Mutating a minibinder against very short patch repair endonuclease

The target is very short patch repair endonuclease from Cellvibrionales, or possibly one domain of it. Enzymes of this family nick DNA beside T:G mismatches.

The site spans helices and loops, with methionines and aromatic side chains among many lysines and arginines. The binder is a helical protein of 94 residues. Every structure here, and every gain, loss or tie, is computed rather than measured.

Target sequence: MTDIVDKSTRSQMMSRIRGRDTKIEVRVRKALWHKGFRYRIPSQRNYLGLPGIPDLVFPKHRAVILLNGCFFHGHDCHLFRLPGQNRETWSKKIRDNRERDVRFGRIRRQKGWKTLTIWECALRGKSKLPFDYVIRVTTDWLLLDTMDASIEGAQK

Starting binder: MSEEKKEQLKELKEMLFALIGYLNFHIREIDFKEIKEEIKDLRKRAKKLKKRAKKGEANKKIFKELEKVIKEFEEALDKADEEEEKEEEEEEED

The predicted pose of the binder on its target:
């Protein structure tokens, strides 16, 4: 079967299209690791009973950090705009993603996990926050907070 | 066509749909003219791959060409992030 690309390779390509493992994501991971926060990066669903495949899992803190692209997750910010072409198809895809995000968040809370969502607009573009500030808010949240939270880019 | 071949064709079409959407998004949001033009070229190449996938092409060759587009897209985004950092450093040096 010389013309079949294996499933793992196809899955990795889709993840890359959606912005997984960008240099910004790596920068966030390295900063947290350097500050002594130890995480796991799951490659399979249901890691530790968690829904989906979270970006960063901190078992010691019972915490999940999501690094969400504003386009694919429909974040209400200046980076989010529906495409001019195929608007109905995109609208349904983004709505389905948002509904899944809510459902997965509820499941994580029911299992005693807290979630921080760091939105793309906080890390990139004209609305981005100072990087050291994002890391400080994240580490404070990991250590001190018990509630779900989000970090968004600067409002205009 | 085998079941796995049918599945990879479906996934290829999904990847190209998603990639073109994300390319359109960044064309709109990036303020650096040369980088925007690079991304427009990547969109043209992705649309050509989409037409081939609509005709049923889902071999290793088209996946290799798609991966090259993805890699160049990642590099273009990295360039845009670097240019933003340069602008911030210039604003903070005073």

Each variant is made from the incumbent, the best design so far, and compared with it.

What happens with E to P at position 7, E to L at position 14 and L to P at position 66?

Prediction: Binding is expected to be much weaker, and the variant cannot be placed reliably on the target. Binder E7 and E14 in helix 1 only graze the site, while L66 in helix 3 rests on target M13. Prolines probably disrupt both helices, though no mutation is tested alone.

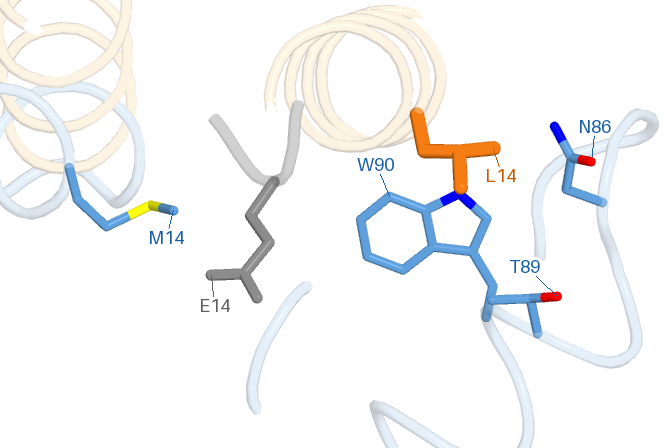
E to L at position 14, overlaid on the earlier pose near target M14, N86, T89 and W90, with the old side chain gray, the new one orange and target residues blue. Only one of the repeated predictions is pictured each time, with dashes for its possible hydrogen bonds; the text counts only contacts that most of the models share.

What about L to I at position 66?

Prediction: Predicted affinity decreases. Both side chains touch target M13, so the contact itself explains little. Isoleucine branches close to the backbone and may suit helix 3 less well. Elsewhere, binder K5 loses contact with target I4.

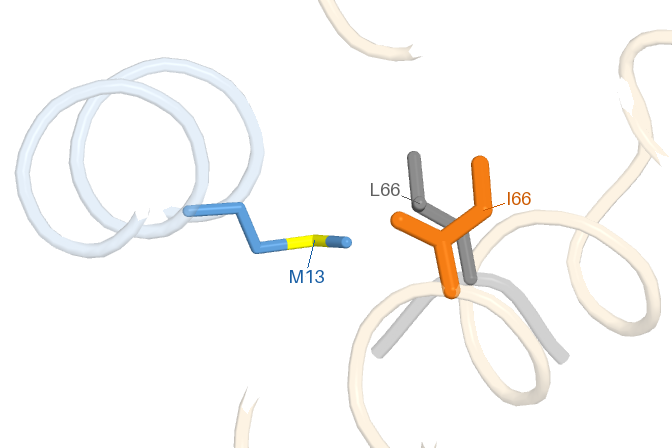
L to I at position 66, beside target M13.

How does E to I at position 11 fare?

Prediction: Predicted binding is about the same, so the incumbent stays. In helix 1, binder E11 forms salt bridges with target K7 and R10. Isoleucine instead lies against R10, and this packing may offset the lost charge pairs.

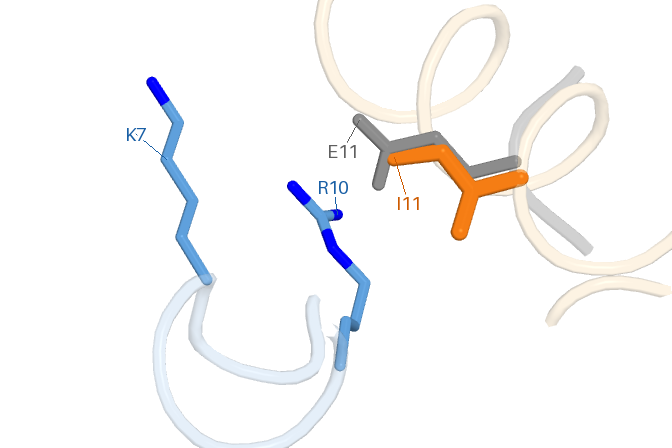
E to I at position 11, with target K7 and R10.

What does G to V at position 21 do?

Prediction: It is predicted to impair binding. The helix 1 glycine hardly reaches target F71 and W90, whereas valine presses against both and F72. However, binder Y22 loses target F71, and binder D81 switches its salt bridge from target R124 to R20. The added bulk may push the binder out of its fit.

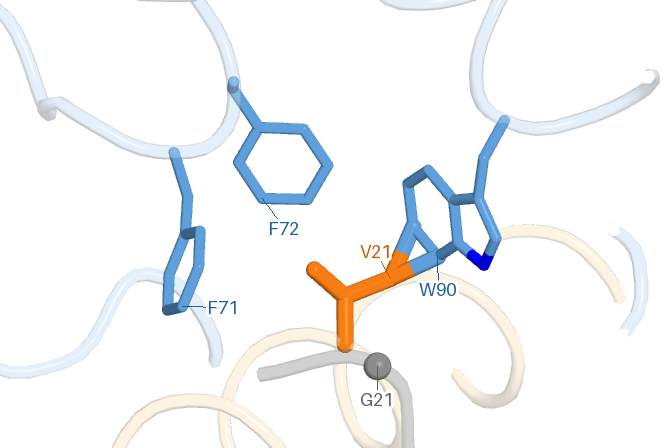
G to V at position 21, facing target F71, F72 and W90.

What follows from E to D at position 7, F to Y at position 17 and D to N at position 81?

Prediction: The set is computed to be highly unfavorable, leaving no dependable model of the complex. In the incumbent, F17 in helix 1 sits against target N86, T89, W90 and K93, and binder D81 in helix 3 pairs with target R124. The added hydroxyl or the lost charge could be responsible.

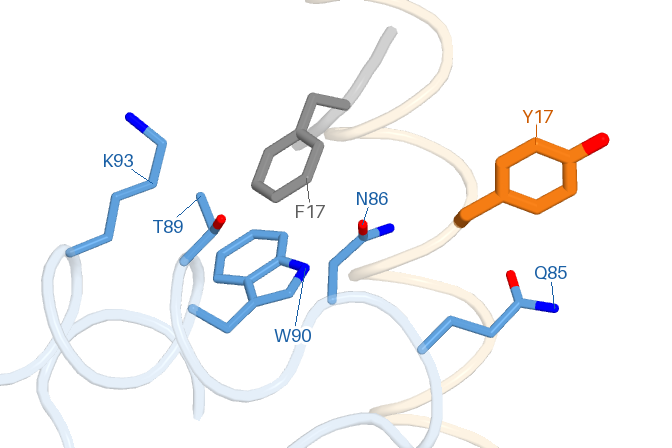
F to Y at position 17, overlaid on the earlier pose near target N86, T89, W90 and K93.

And E to Y at position 88?

Prediction: Predicted affinity decreases sharply, and the binder's placement becomes uncertain. Binder E88, late in helix 3, forms a salt bridge with target K128. A bulky, neutral ring cannot replace that pairing, which suggests an acid suits this spot.

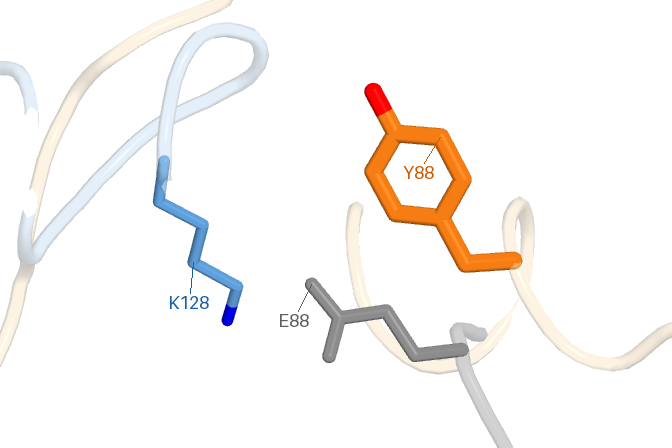
E to Y at position 88, overlaid on the earlier pose beside target K128.

How do E to Q at position 11, I to W at position 70 and D to Y at position 81 fare together?

Prediction: They are predicted to destabilize the complex severely, and no trustworthy arrangement emerges. The binder gives up acids that pair with target K7, R10 and R124. Tryptophan may also be too large for the spot where helix 3 nestles I70 against target M13, R16 and I17.

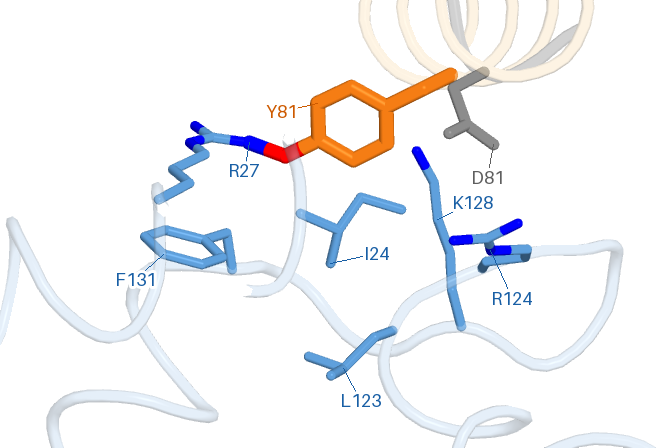
D to Y at position 81, with target I24, R27, L123, R124, K128 and F131.

What comes of E to M at position 14, A to I at position 18 and R to I at position 28?

Prediction: Predicted binding is far weaker, with no clear docking position. All three lie in helix 1, where binder A18 meets target F72 and binder R28 leans on target R81 despite their like charges. Crowding at position 18 is one plausible cause.

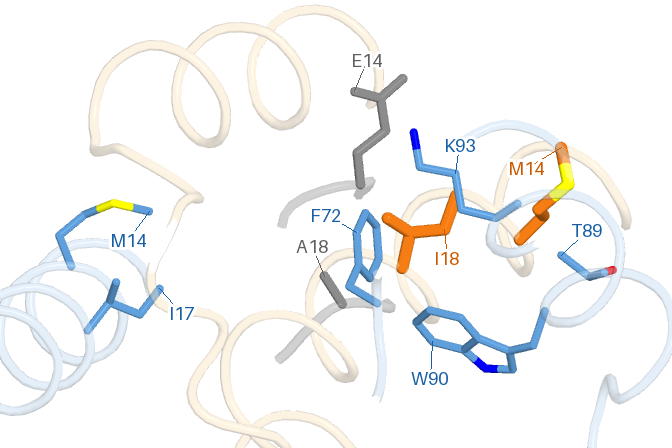
A to I at position 18 and E to M at position 14, near target M14, I17, F72 and W90.

What about F to K at position 17, R to Y at position 28 and F to Y at position 63?

Prediction: The variant is predicted to impair binding greatly, and the binder shifts. Its K17 keeps none of phenylalanine's contacts around target W90, and its Y28 leaves target R81 and merely brushes L82. Binder Y63 still meets target V5, R10 and M13, so lost aromatic packing at position 17 seems the likelier cause.

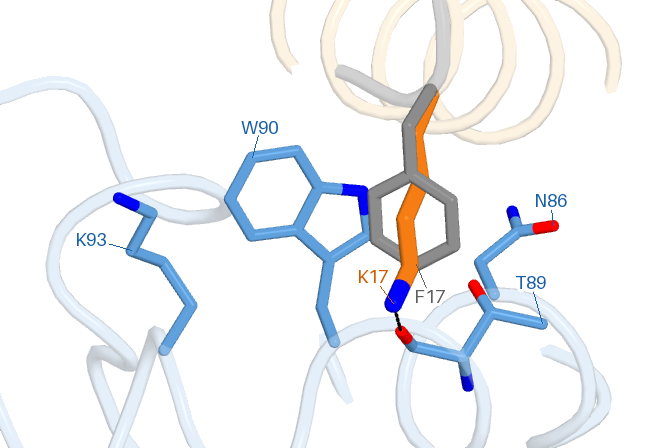
F to K at position 17, with target N86, T89, W90 and K93.

What does K to M at position 5 do?

Prediction: This mutation is computed to be very unfavorable. Binder K5, early in helix 1, rests on target I4. Methionine finds no lasting partner and the binder sits differently, a larger effect than that contact readily explains.

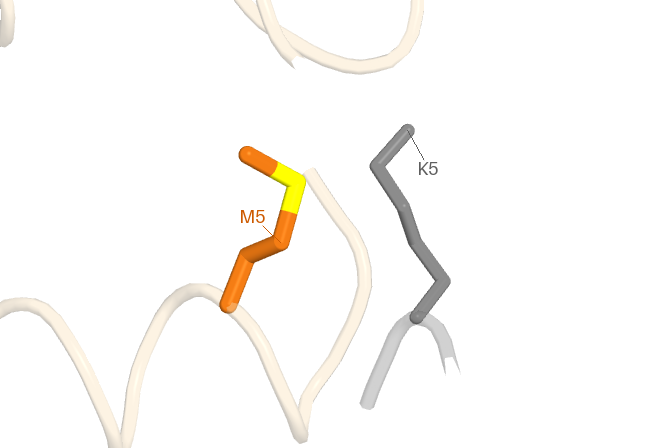
K to M at position 5, with the old binder overlaid on the new pose.

How does Y to I at position 22 fare?

Prediction: Predicted binding is stronger, and the variant becomes the incumbent. Both residues pack from helix 1 against target F71 and F72, so the contacts leave the reason open. A smaller, wholly nonpolar side chain may fit these rings more comfortably.

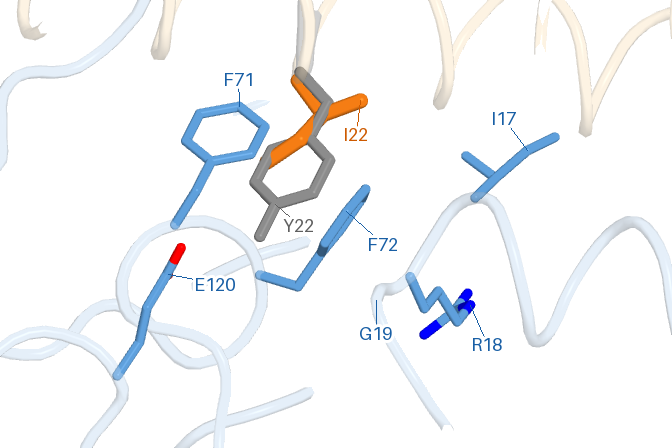
Y to I at position 22, near target I17, F71, F72 and E120.

What happens with Q to E at position 8, D to Q at position 31 and E to D at position 88?

Prediction: Predicted affinity is essentially unchanged, and the mutations are not kept. In helix 1, E8 retains glutamine's hydrogen bond to the backbone of target V5 but loses those to D3 and R10. The binder's loop residue 31 loses its salt bridge with target K126, while its D88 still pairs with target K128. A new hydrogen bond from binder K5 to target D3 may compensate.

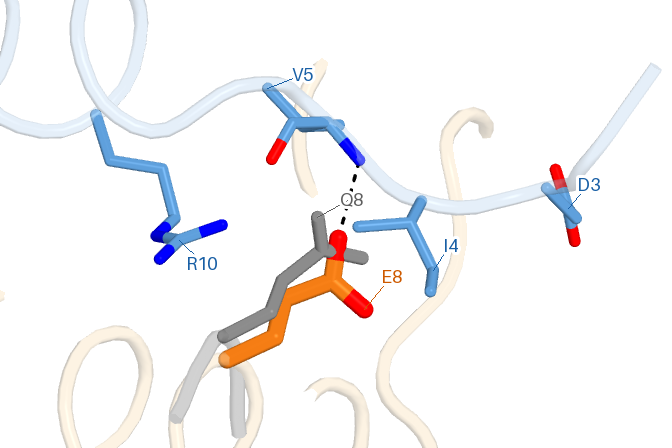
Q to E at position 8, with target D3, I4, V5 and R10.

And M to L at position 15?

Prediction: The swap is computed to be roughly neutral, leaving the incumbent in place. Leucine in helix 1 loses methionine's contact with target R10 but still covers M13, M14 and I17. Either hydrophobic side chain seems to serve this patch.

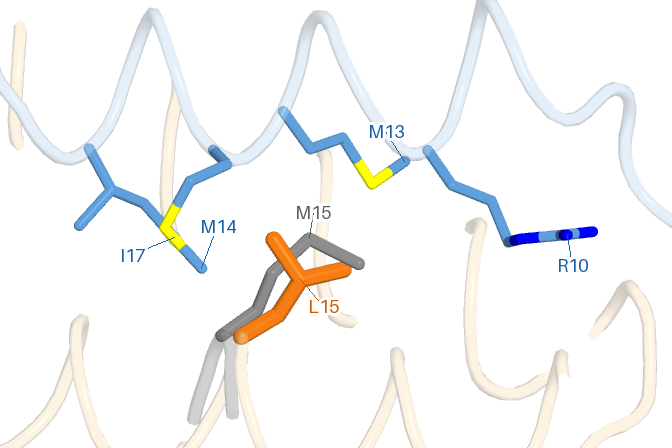
M to L at position 15, against target R10, M13, M14 and I17.

What follows from E to M at position 29, E to D at position 84 and E to D at position 88?

Prediction: Together they are predicted to stabilize the complex, and all three carry forward. At the end of helix 1, E29 touches only target L79. Methionine also reaches E120, C121 and R124, and its backbone hydrogen bonds to that of target K126. It may help by filling space without placing an acid near target E120, which gains a hydrogen bond from binder H26.

In helix 3, position 84 moves from target G125 to K128, and position 88 trades its salt bridge with target K128 for one with R27 while also touching F131. The credit cannot be divided among the mutations.

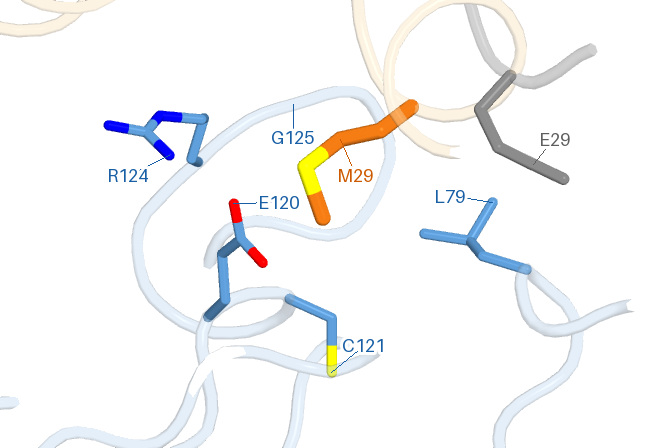
E to M at position 29, with target L79, E120, C121, R124 and G125.

What comes of Q to V at position 8, D to F at position 78 and E to K at position 93?

Prediction: Predicted binding holds about level, and the incumbent stays. Valine loses glutamine's hydrogen bonds and touches only target R10. In helix 3, F78 lies against target K23 as aspartate does, and the binder's position 93 remains free. New packing of binder D81 on target K23 and I24 may balance the losses.

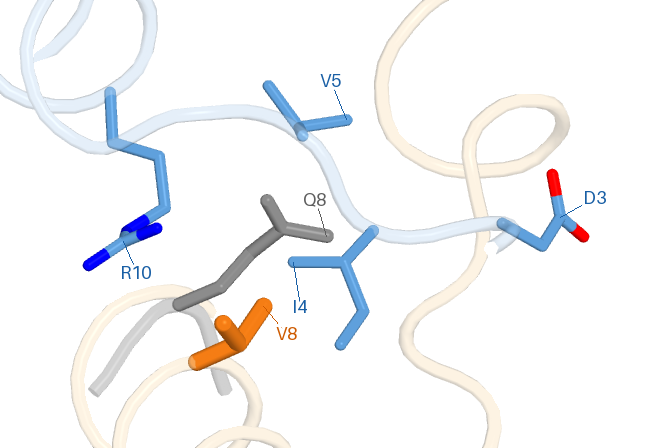
Q to V at position 8, with target D3, I4, V5 and R10.

What does E to H at position 93 do?

Prediction: There is little change in predicted affinity, and the mutation is dropped. Neither residue in the binder's tail holds a lasting contact with the target, which probably explains the tie.

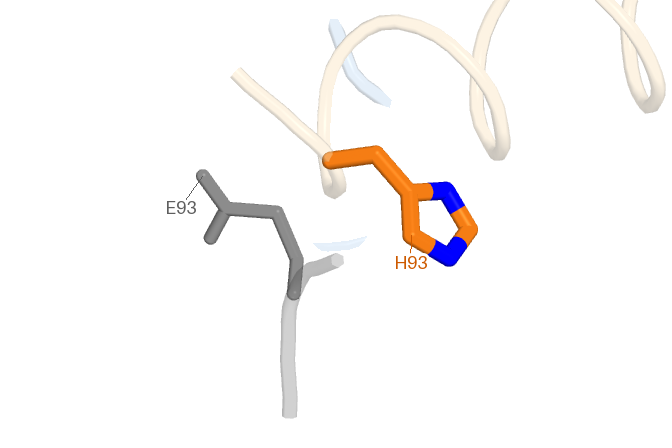
E to H at position 93, with the old binder overlaid on the new pose.

The best design carries Y to I at position 22, E to M at position 29, and E to D at positions 84 and 88. Its predicted binding is much stronger than the starting binder's, and its interface is modelled with confidence.

Final binder: MSEEKKEQLKELKEMLFALIGILNFHIRMIDFKEIKEEIKDLRKRAKKLKKRAKKGEANKKIFKELEKVIKEFEEALDKADEEDEKEDEEEEED

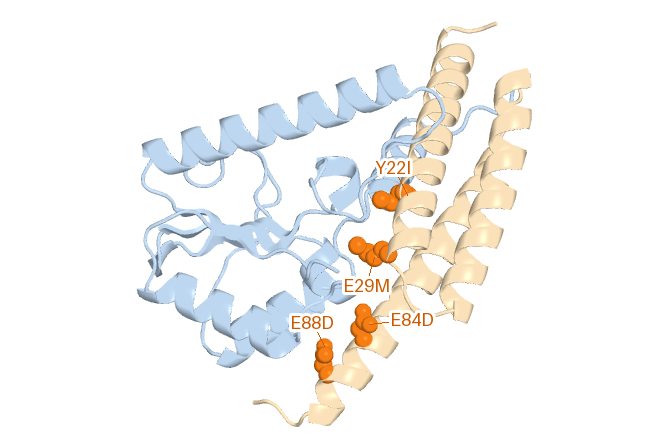
The final complex, with the target pale blue, the binder pale orange and side chains that differ from the start as orange spheres.

The predictions favor a nonpolar face on helix 1 with carefully sized side chains. That means methionine or leucine at position 15 for target M13, M14 and I17, phenylalanine at 17 for target W90, and isoleucine at 22 for target F71 and F72. Glycine is preferred over valine at 21, and position 18 may also need to stay small. Methionine at 29 is favored in combination with aspartates at 84 and 88.

Along helix 3, the favored models set binder F63, L66 and I70 around target M13, and pair acids with the target's basic residues, notably binder D81 with R124 and binder D88 with R27. Binder positions 8, 11, 78 and 93 appear more forgiving. The predictions argue against methionine at 5, isoleucine at 66 and tyrosine at 88. Less directly, since these come only in combinations, they also disfavor prolines in the helices, replacing binder F17 and removing the charge at 81.